The target was a DUF3343 domain-containing protein from Clostridia, or possibly just one domain of it.

Here is its sequence: MSIRYNLYITFPSIHDVLAMEKALKSVRDTSIRFEIVPTPQSLTKSCSSCIKTDEQNKGAILEIARKTHIPVTGVYLMEDKFS

And here is the starting binder, a nanobody: QVQLQESGGGLVQPGGSLRLSCAASGSVSRIAIMGWYRQAPGKQRELVAAINTRGNPDYADSVKGRFTISRDNAKNTVYLQMNSLKPEDTAVYYCTAIGRRGGRHYWGQGTQVTVSS

Folding the sequences together gives this model.
Amino acid sequence: MSIRYNLYITFPSIHDVLAMEKALKSVRDTSIRFEIVPTPQSLTKSCSSCIKTDEQNKGAILEIARKTHIPVTGVYLMEDKFS
Amino acid sequence: QVQLQESGGGLVQPGGSLRLSCAASGSVSRIAIMGWYRQAPGKQRELVAAINTRGNPDYADSVKGRFTISRDNAKNTVYLQMNSLKPEDTAVYYCTAIGRRGGRHYWGQGTQVTVSS
Repeated sequence: MSIRYNLYITFPSIHDVLAMEKALKSVRDTSIRFEIVPTPQSLTKSCSSCIKTDEQNKGAILEIARKTHIPVTGVYLMEDKFS
Repeated sequence: QVQLQESGGGLVQPGGSLRLSCAASGSVSRIAIMGWYRQAPGKQRELVAAINTRGNPDYADSVKGRFTISRDNAKNTVYLQMNSLKPEDTAVYYCTAIGRRGGRHYWGQGTQVTVSS
């Protein structure tokens, strides 16, 4: 059974999620694929929506958030089971 | 592939109320967030309110306590109840939908809200 991990990045609000979405679309690195998803219930209750992406994108996403001053409330690596 | 149909704009006196509606059709299962932006003449478009599929809202500071966003998931429709309107709220209001994958934005054609004595 293969286990794949997804990176979930949480923010204080939907406004911050949308700011992060805009920032991610503005960079020239088109290899960053992401989804906007409801925050998994097993994670914090502080953000209702979050960014889901591949774990390899962690460094790039955090650097973009830092440079654009978008607050991040959590970074979570979560197991993604194959069906 | 998502189409947005807005309604509910108009002319109102300061202190008055309006309710905007926006119905989504087409590939609605791909929508992660719906909301409203506004643009006044000579200004950049700004976020007013947004709501996710669980019904969790967010608001611009300038409208908190006066505006309420709500969502009817069965109808794929969002509503913006605007109370205590001020002349500063005068703008074209655009419904928007933001897609799950890559945050693709869809826009309505806009509806004018004018707050004037």

With each chain numbered sequentially, rather than by an antibody scheme, the target's site took in helical residues Ile14, His15, Leu18, Glu21 and Lys25, the stretch from Phe34 to Gln41, and Ser48 and Ser49. Every structure was modelled and every binding outcome predicted; nothing was measured. Each step was compared with the best design so far, which I'll call the reference.

We began with binder alanine 50 to serine, glycine 99 to asparagine and glycine 103 to glutamate. Applied together, these swaps were predicted to be highly detrimental to binding. Ala50 and Gly99 had only grazed the target, while Gly103 had made a backbone hydrogen bond to target Lys25. The variant couldn't be placed reliably, leaving the cause unclear, and the starting design remained the reference.

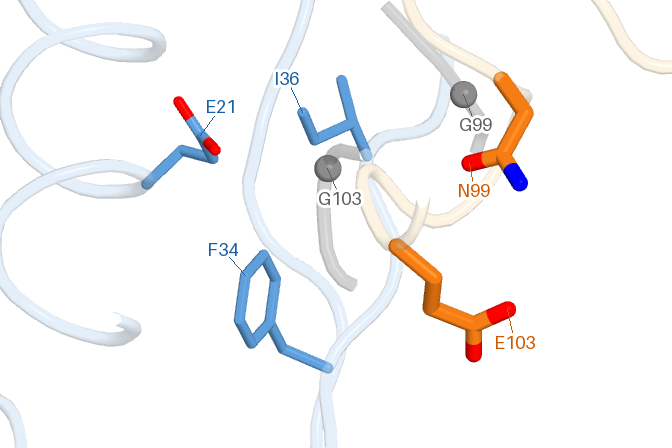
Glycine 103 to glutamate and glycine 99 to asparagine, overlaid on the earlier pose, with old residues gray, new ones orange, and target Glu21, Phe34 and Ile36 blue. Here and below, any dashes link polar atoms that lie close in one sampled model; a bond that most other predictions lack is treated as absent in the text.

With asparagine 52 to tyrosine, glycine 99 to phenylalanine and arginine 101 to tyrosine, predicted affinity fell sharply. Binder Asn52 had hydrogen-bonded to target Ser49 and the Ser48 backbone, and Arg101 had formed a salt bridge with target Glu35. Aromatic rings may have disrupted those polar contacts, though no dependable binding geometry emerged to show it.

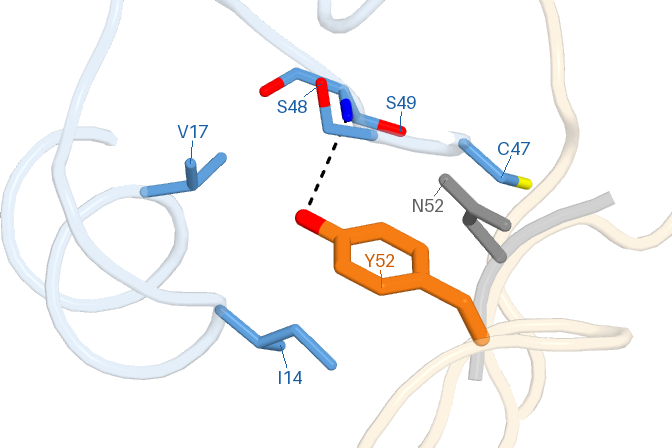
Asparagine 52 to tyrosine, beside target Ile14, Ser48 and Ser49.

The variant carrying isoleucine 33 to threonine, threonine 53 to aspartate and arginine 101 to leucine was modelled as a far weaker binder. Ile33 had rested against the target's hydrophobic Ile14, Leu18 and Ile36. A smaller, polar threonine would presumably cover them less well, but with three swaps and an unresolved complex, that remained a guess.

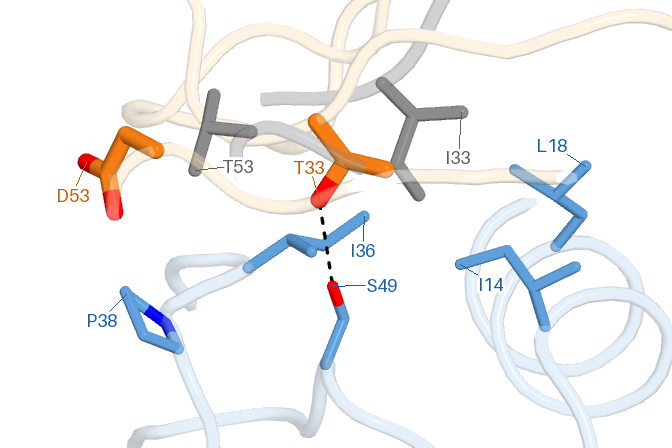
Isoleucine 33 to threonine and threonine 53 to aspartate, with target Ile14, Leu18, Ile36 and Pro38.

In the calculations, arginine 100 to tyrosine appeared to compromise binding. The tyrosine kept the backbone hydrogen bond to target Ile36 and lay against Val37, but gave up arginine's packing and salt bridge with target Glu35. That loss seemingly outweighed any relief from removing a positive charge near target Lys52.

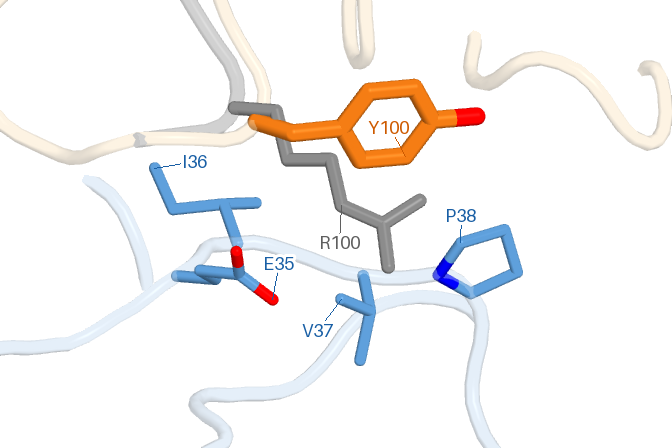
Arginine 100 to tyrosine, along target Glu35, Ile36 and Val37.

My read on the prediction for alanine 32 to threonine was a probable gain in affinity. Threonine still leaned on target Ile36 and added a hydrogen bond to its backbone, while binder Arg54 picked up contact with target Gln41. A small side chain offering both a methyl and a hydroxyl plausibly suited this exposed strand. This design became the reference.

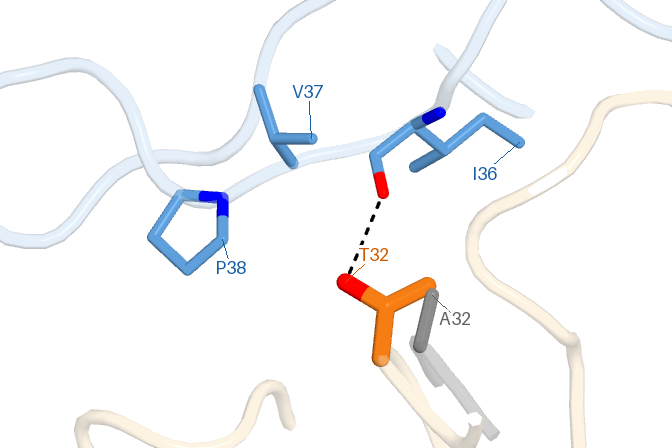
Alanine 32 to threonine, next to target Ile36, Val37 and Pro38.

Once we changed glycine 102 to arginine, the modelled interaction stayed about as strong as in the reference. Arginine retained the backbone hydrogen bond with target Phe34, packed against that residue, and added hydrogen bonds involving target Lys25 and Ile32. Binder His105, however, lost its packing against target Glu21, perhaps offsetting the gains. The swap wasn't kept.

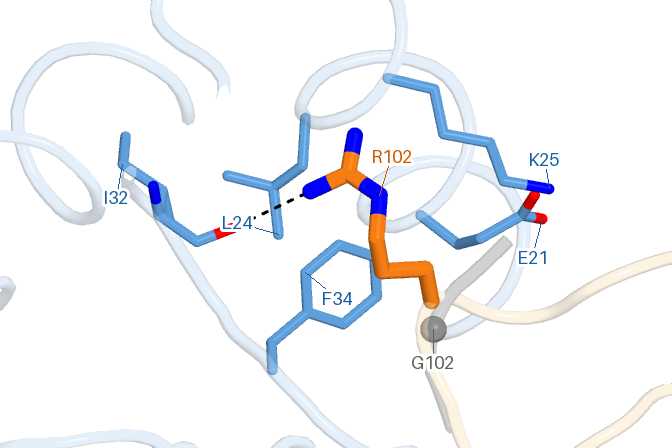
Glycine 102 to arginine, among target Glu21, Lys25, Ile32 and Phe34.

Applied to the same reference, glycine 103 to alanine was predicted to hurt binding badly. In that reference, the Gly103 backbone hydrogen-bonded to target Glu21. Alanine merely brushed Glu21 and Lys25, and binder Arg54 lost contact with target Gln41. Perhaps this version of the binder's CDR3 loop needed glycine's flexibility.

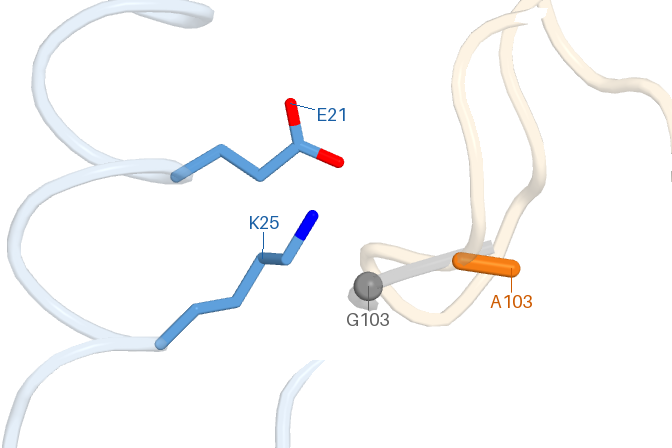
Glycine 103 to alanine, near target Glu21 and Lys25.

With isoleucine 51 to aspartate and arginine 100 to lysine, computed affinity dropped steeply. Lysine preserved the charge and the backbone bond to target Ile36, yet lost the salt bridge to Glu35 and the packing against Val37. Binder position 51 hardly met the target either way, but it usually points into a nanobody's core, so aspartate might have disturbed the fold.

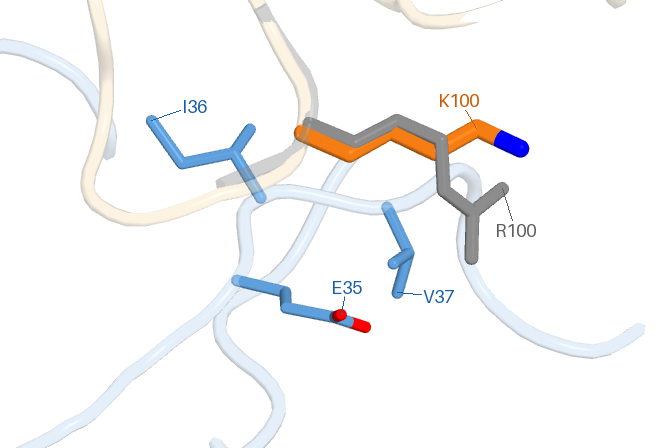
Arginine 100 to lysine, alongside target Glu35, Ile36 and Val37.

As a variant of the reference, isoleucine 98 to arginine was a much weaker binder in the prediction. Ile98 had sat against target Leu18, and its replacement left no trustworthy arrangement of the complex. Because this swap came alone, it suggested that a long, charged side chain fitted poorly at that hydrophobic patch.

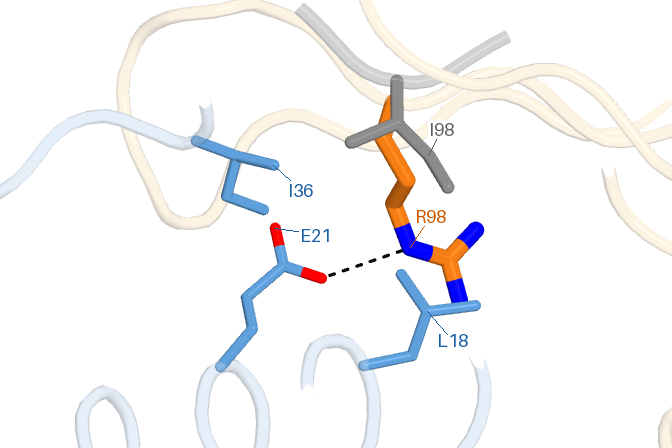
Isoleucine 98 to arginine, with target Leu18, Glu21 and Ile36.

According to the modelling, glycine 99 to leucine with histidine 105 to arginine appeared to boost binding. Where histidine had hydrogen-bonded to target Glu21, arginine formed a salt bridge and also reached the backbone of target Leu18. The backbone of binder Gly102 gained a hydrogen bond to target Lys25. Charge pairing seemed the natural explanation, although Leu99, which made no lasting target contact, could have shaped the loop. Both swaps went into the reference.

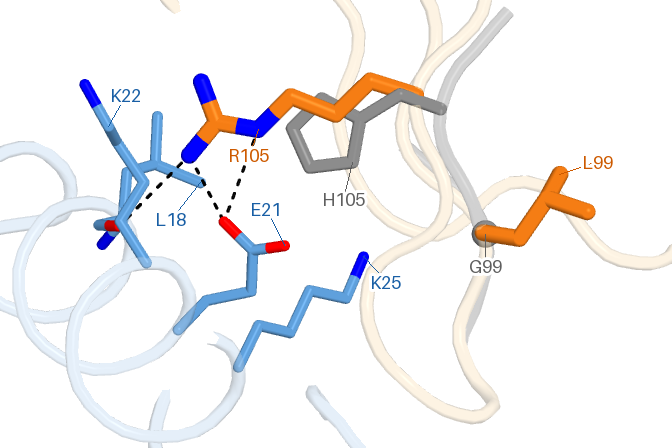
Histidine 105 to arginine and glycine 99 to leucine, with target Leu18, Glu21 and Lys25.

For threonine 53 to glutamate, arginine 100 to leucine and glycine 103 to alanine, I read the prediction as a likely gain in affinity. Glu53 settled against target Pro38, which threonine had only skimmed. Leu100 still packed against target Glu35, giving up the salt bridge and the Ile36 backbone bond but removing a positive charge near target Lys52. Ala103 kept the backbone bond to target Lys25 and added packing against Phe34.

Elsewhere, binder Ile33 and Ile98 gained contact with target Ile36, Ile98 left target Leu18, and binder Gly102 lost its backbone bonds to the target. The alanine swap had been very costly alone, so its effect apparently depended on the surrounding loop. All three swaps were carried forward, with none earning separate credit.

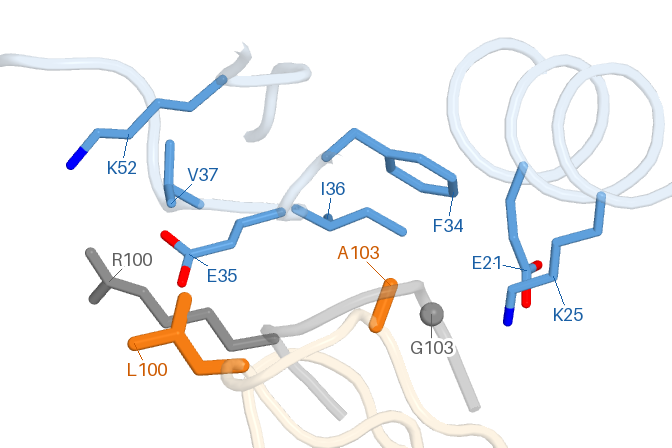
Arginine 100 to leucine and glycine 103 to alanine, with target Lys25, Phe34, Glu35 and Lys52.

Once we changed arginine 30 to leucine and arginine 105 to aspartate, the predicted interaction was severely undermined. Binder position 30 had been peripheral. Asp105 formed a salt bridge with target Lys25 but put negative charge beside Glu21, and binder Ala103 lost its hold on target Lys25 and Phe34. Despite some added hydrophobic contact elsewhere, the trade didn't pay, hinting that Glu21 was the more useful partner.

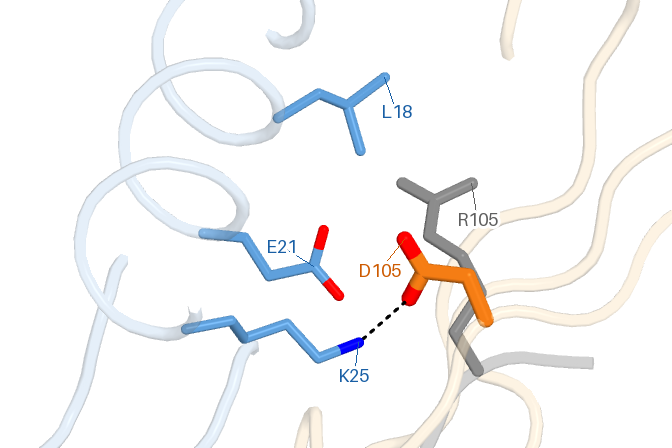
Arginine 105 to aspartate, beside target Leu18, Glu21 and Lys25.

Introduced together, isoleucine 33 to phenylalanine and asparagine 52 to arginine were expected to be very damaging to binding. Ile33 had contacted target Ile36, and Asn52 had hydrogen-bonded to target Ser48 and Ser49. Both replacements were bulkier and may have crowded the interface, but the variant's position was too uncertain to tell.

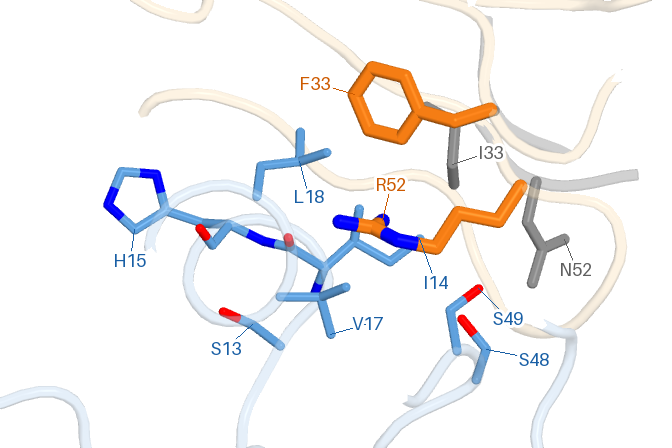
Asparagine 52 to arginine and isoleucine 33 to phenylalanine, overlaid on the earlier pose, with target Ile14, Leu18, Ser48 and Ser49.

With arginine 54 to tyrosine, asparagine 56 to glycine and glycine 102 to arginine, modelled affinity fell a long way. Tyrosine lay against target Pro38 and Cys47 but lacked arginine's hydrogen bond to the Thr39 backbone. Gly56 gave up the packing against target Ser48, and Arg102 found no steady partner. Binder Thr32 also lost its bond to the target's Ile36 backbone, so the damage may have been cumulative.

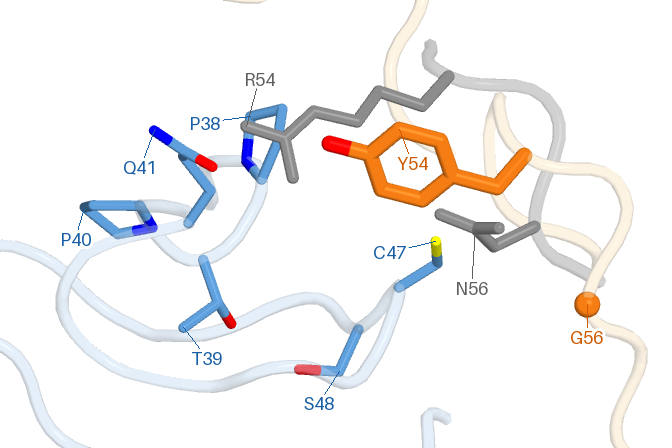
Arginine 54 to tyrosine and asparagine 56 to glycine, with target Pro38, Thr39, Cys47 and Ser48.

The variant with leucine 100 to isoleucine and glycine 102 to proline was computed to be a weaker binder. Isoleucine contacted target Val37 instead of Glu35, and proline lost glycine's light touch on target Phe34. Both residues restrict the backbone, which might have pulled the loop out of its preferred shape.

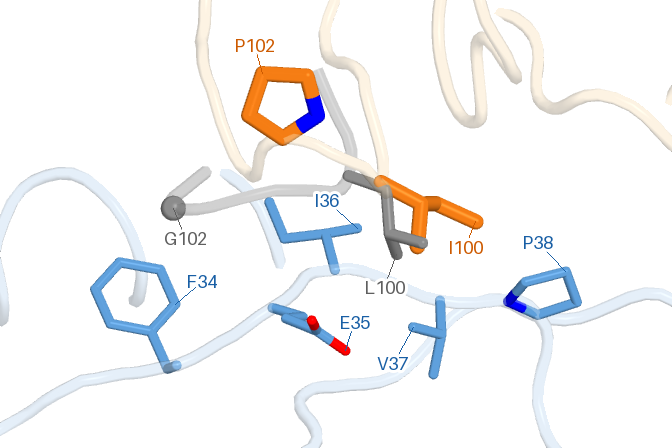
Leucine 100 to isoleucine and glycine 102 to proline, along target Phe34, Glu35 and Val37.

By the calculations, glutamate 53 to serine with glycine 102 to tyrosine appeared to compromise binding heavily. A short serine might have missed target Pro38, where Glu53 had rested, or tyrosine might have strained the loop. No convincing complex emerged to separate those possibilities.

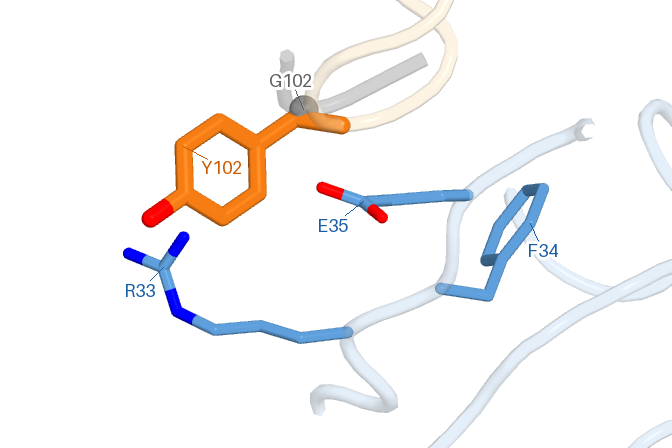
Glycine 102 to tyrosine, near target Arg33, Phe34 and Glu35.

My read on asparagine 52 to isoleucine with arginine 101 to asparagine was a large loss in predicted affinity. Arg101 had scarcely reached target Glu35 in this reference, whereas Asn52 made hydrogen bonds to target Ser48 and Ser49 that an isoleucine side chain couldn't supply. That made binder position 52 the likelier cause, though the variant had no reliable placement.

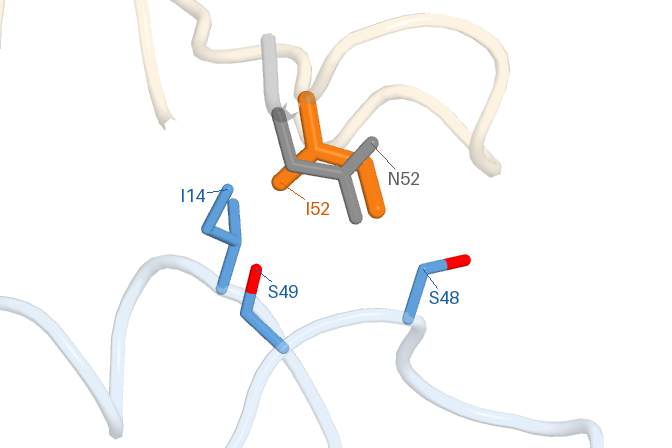
Asparagine 52 to isoleucine, beside target Ile14, Ser48 and Ser49.

The best design overall was therefore the one from the eleventh step, carrying Thr32, Glu53, Leu99, Leu100, Ala103 and Arg105. It was predicted to bind far better than the start, with a confidently modelled interface.

Here is its sequence: QVQLQESGGGLVQPGGSLRLSCAASGSVSRITIMGWYRQAPGKQRELVAAINERGNPDYADSVKGRFTISRDNAKNTVYLQMNSLKPEDTAVYYCTAILLRGARRYWGQGTQVTVSS

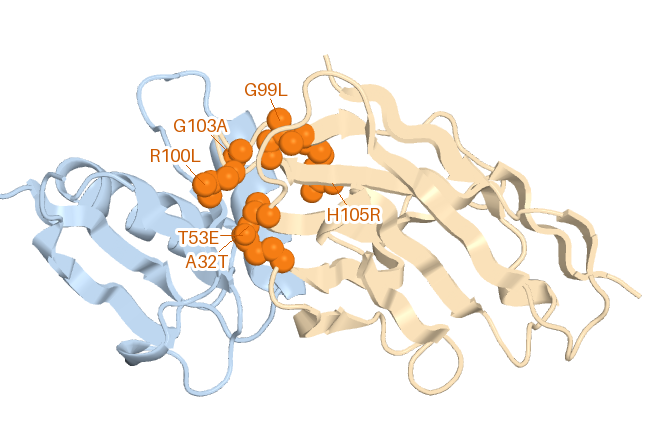
The whole final complex, with the target pale blue, the binder pale orange, and side chains that differ from the start as orange spheres.

So what did this target want from a binder? The predictions favored hydrophobic side chains, the binder's Ile33, Leu47 and Ile98, over the target surface around Leu18 and Ile36. Around them they favored polar groups that reached the target's backbone: binder Thr32 to Ile36, Asn52 to Ser48, Arg54 to Thr39 and Asp58 to His15. Thr32 was the only improvement isolated by a single swap. In combination with other swaps, they favored a positive residue at binder position 105 facing target Glu21, and packing from Glu53, Leu100 and Ala103 against target Pro38, Glu35 and Phe34, respectively.

The predictions went against arginine at binder position 98, and against variants whose residue 100 no longer contacted target Glu35. Designs that replaced Ile33 or Asn52, or reversed the charge at 105, also fared poorly, though always alongside other swaps. Nothing tried improved on glycine at 102, and alanine at 103 was favored only once the loop around it had changed.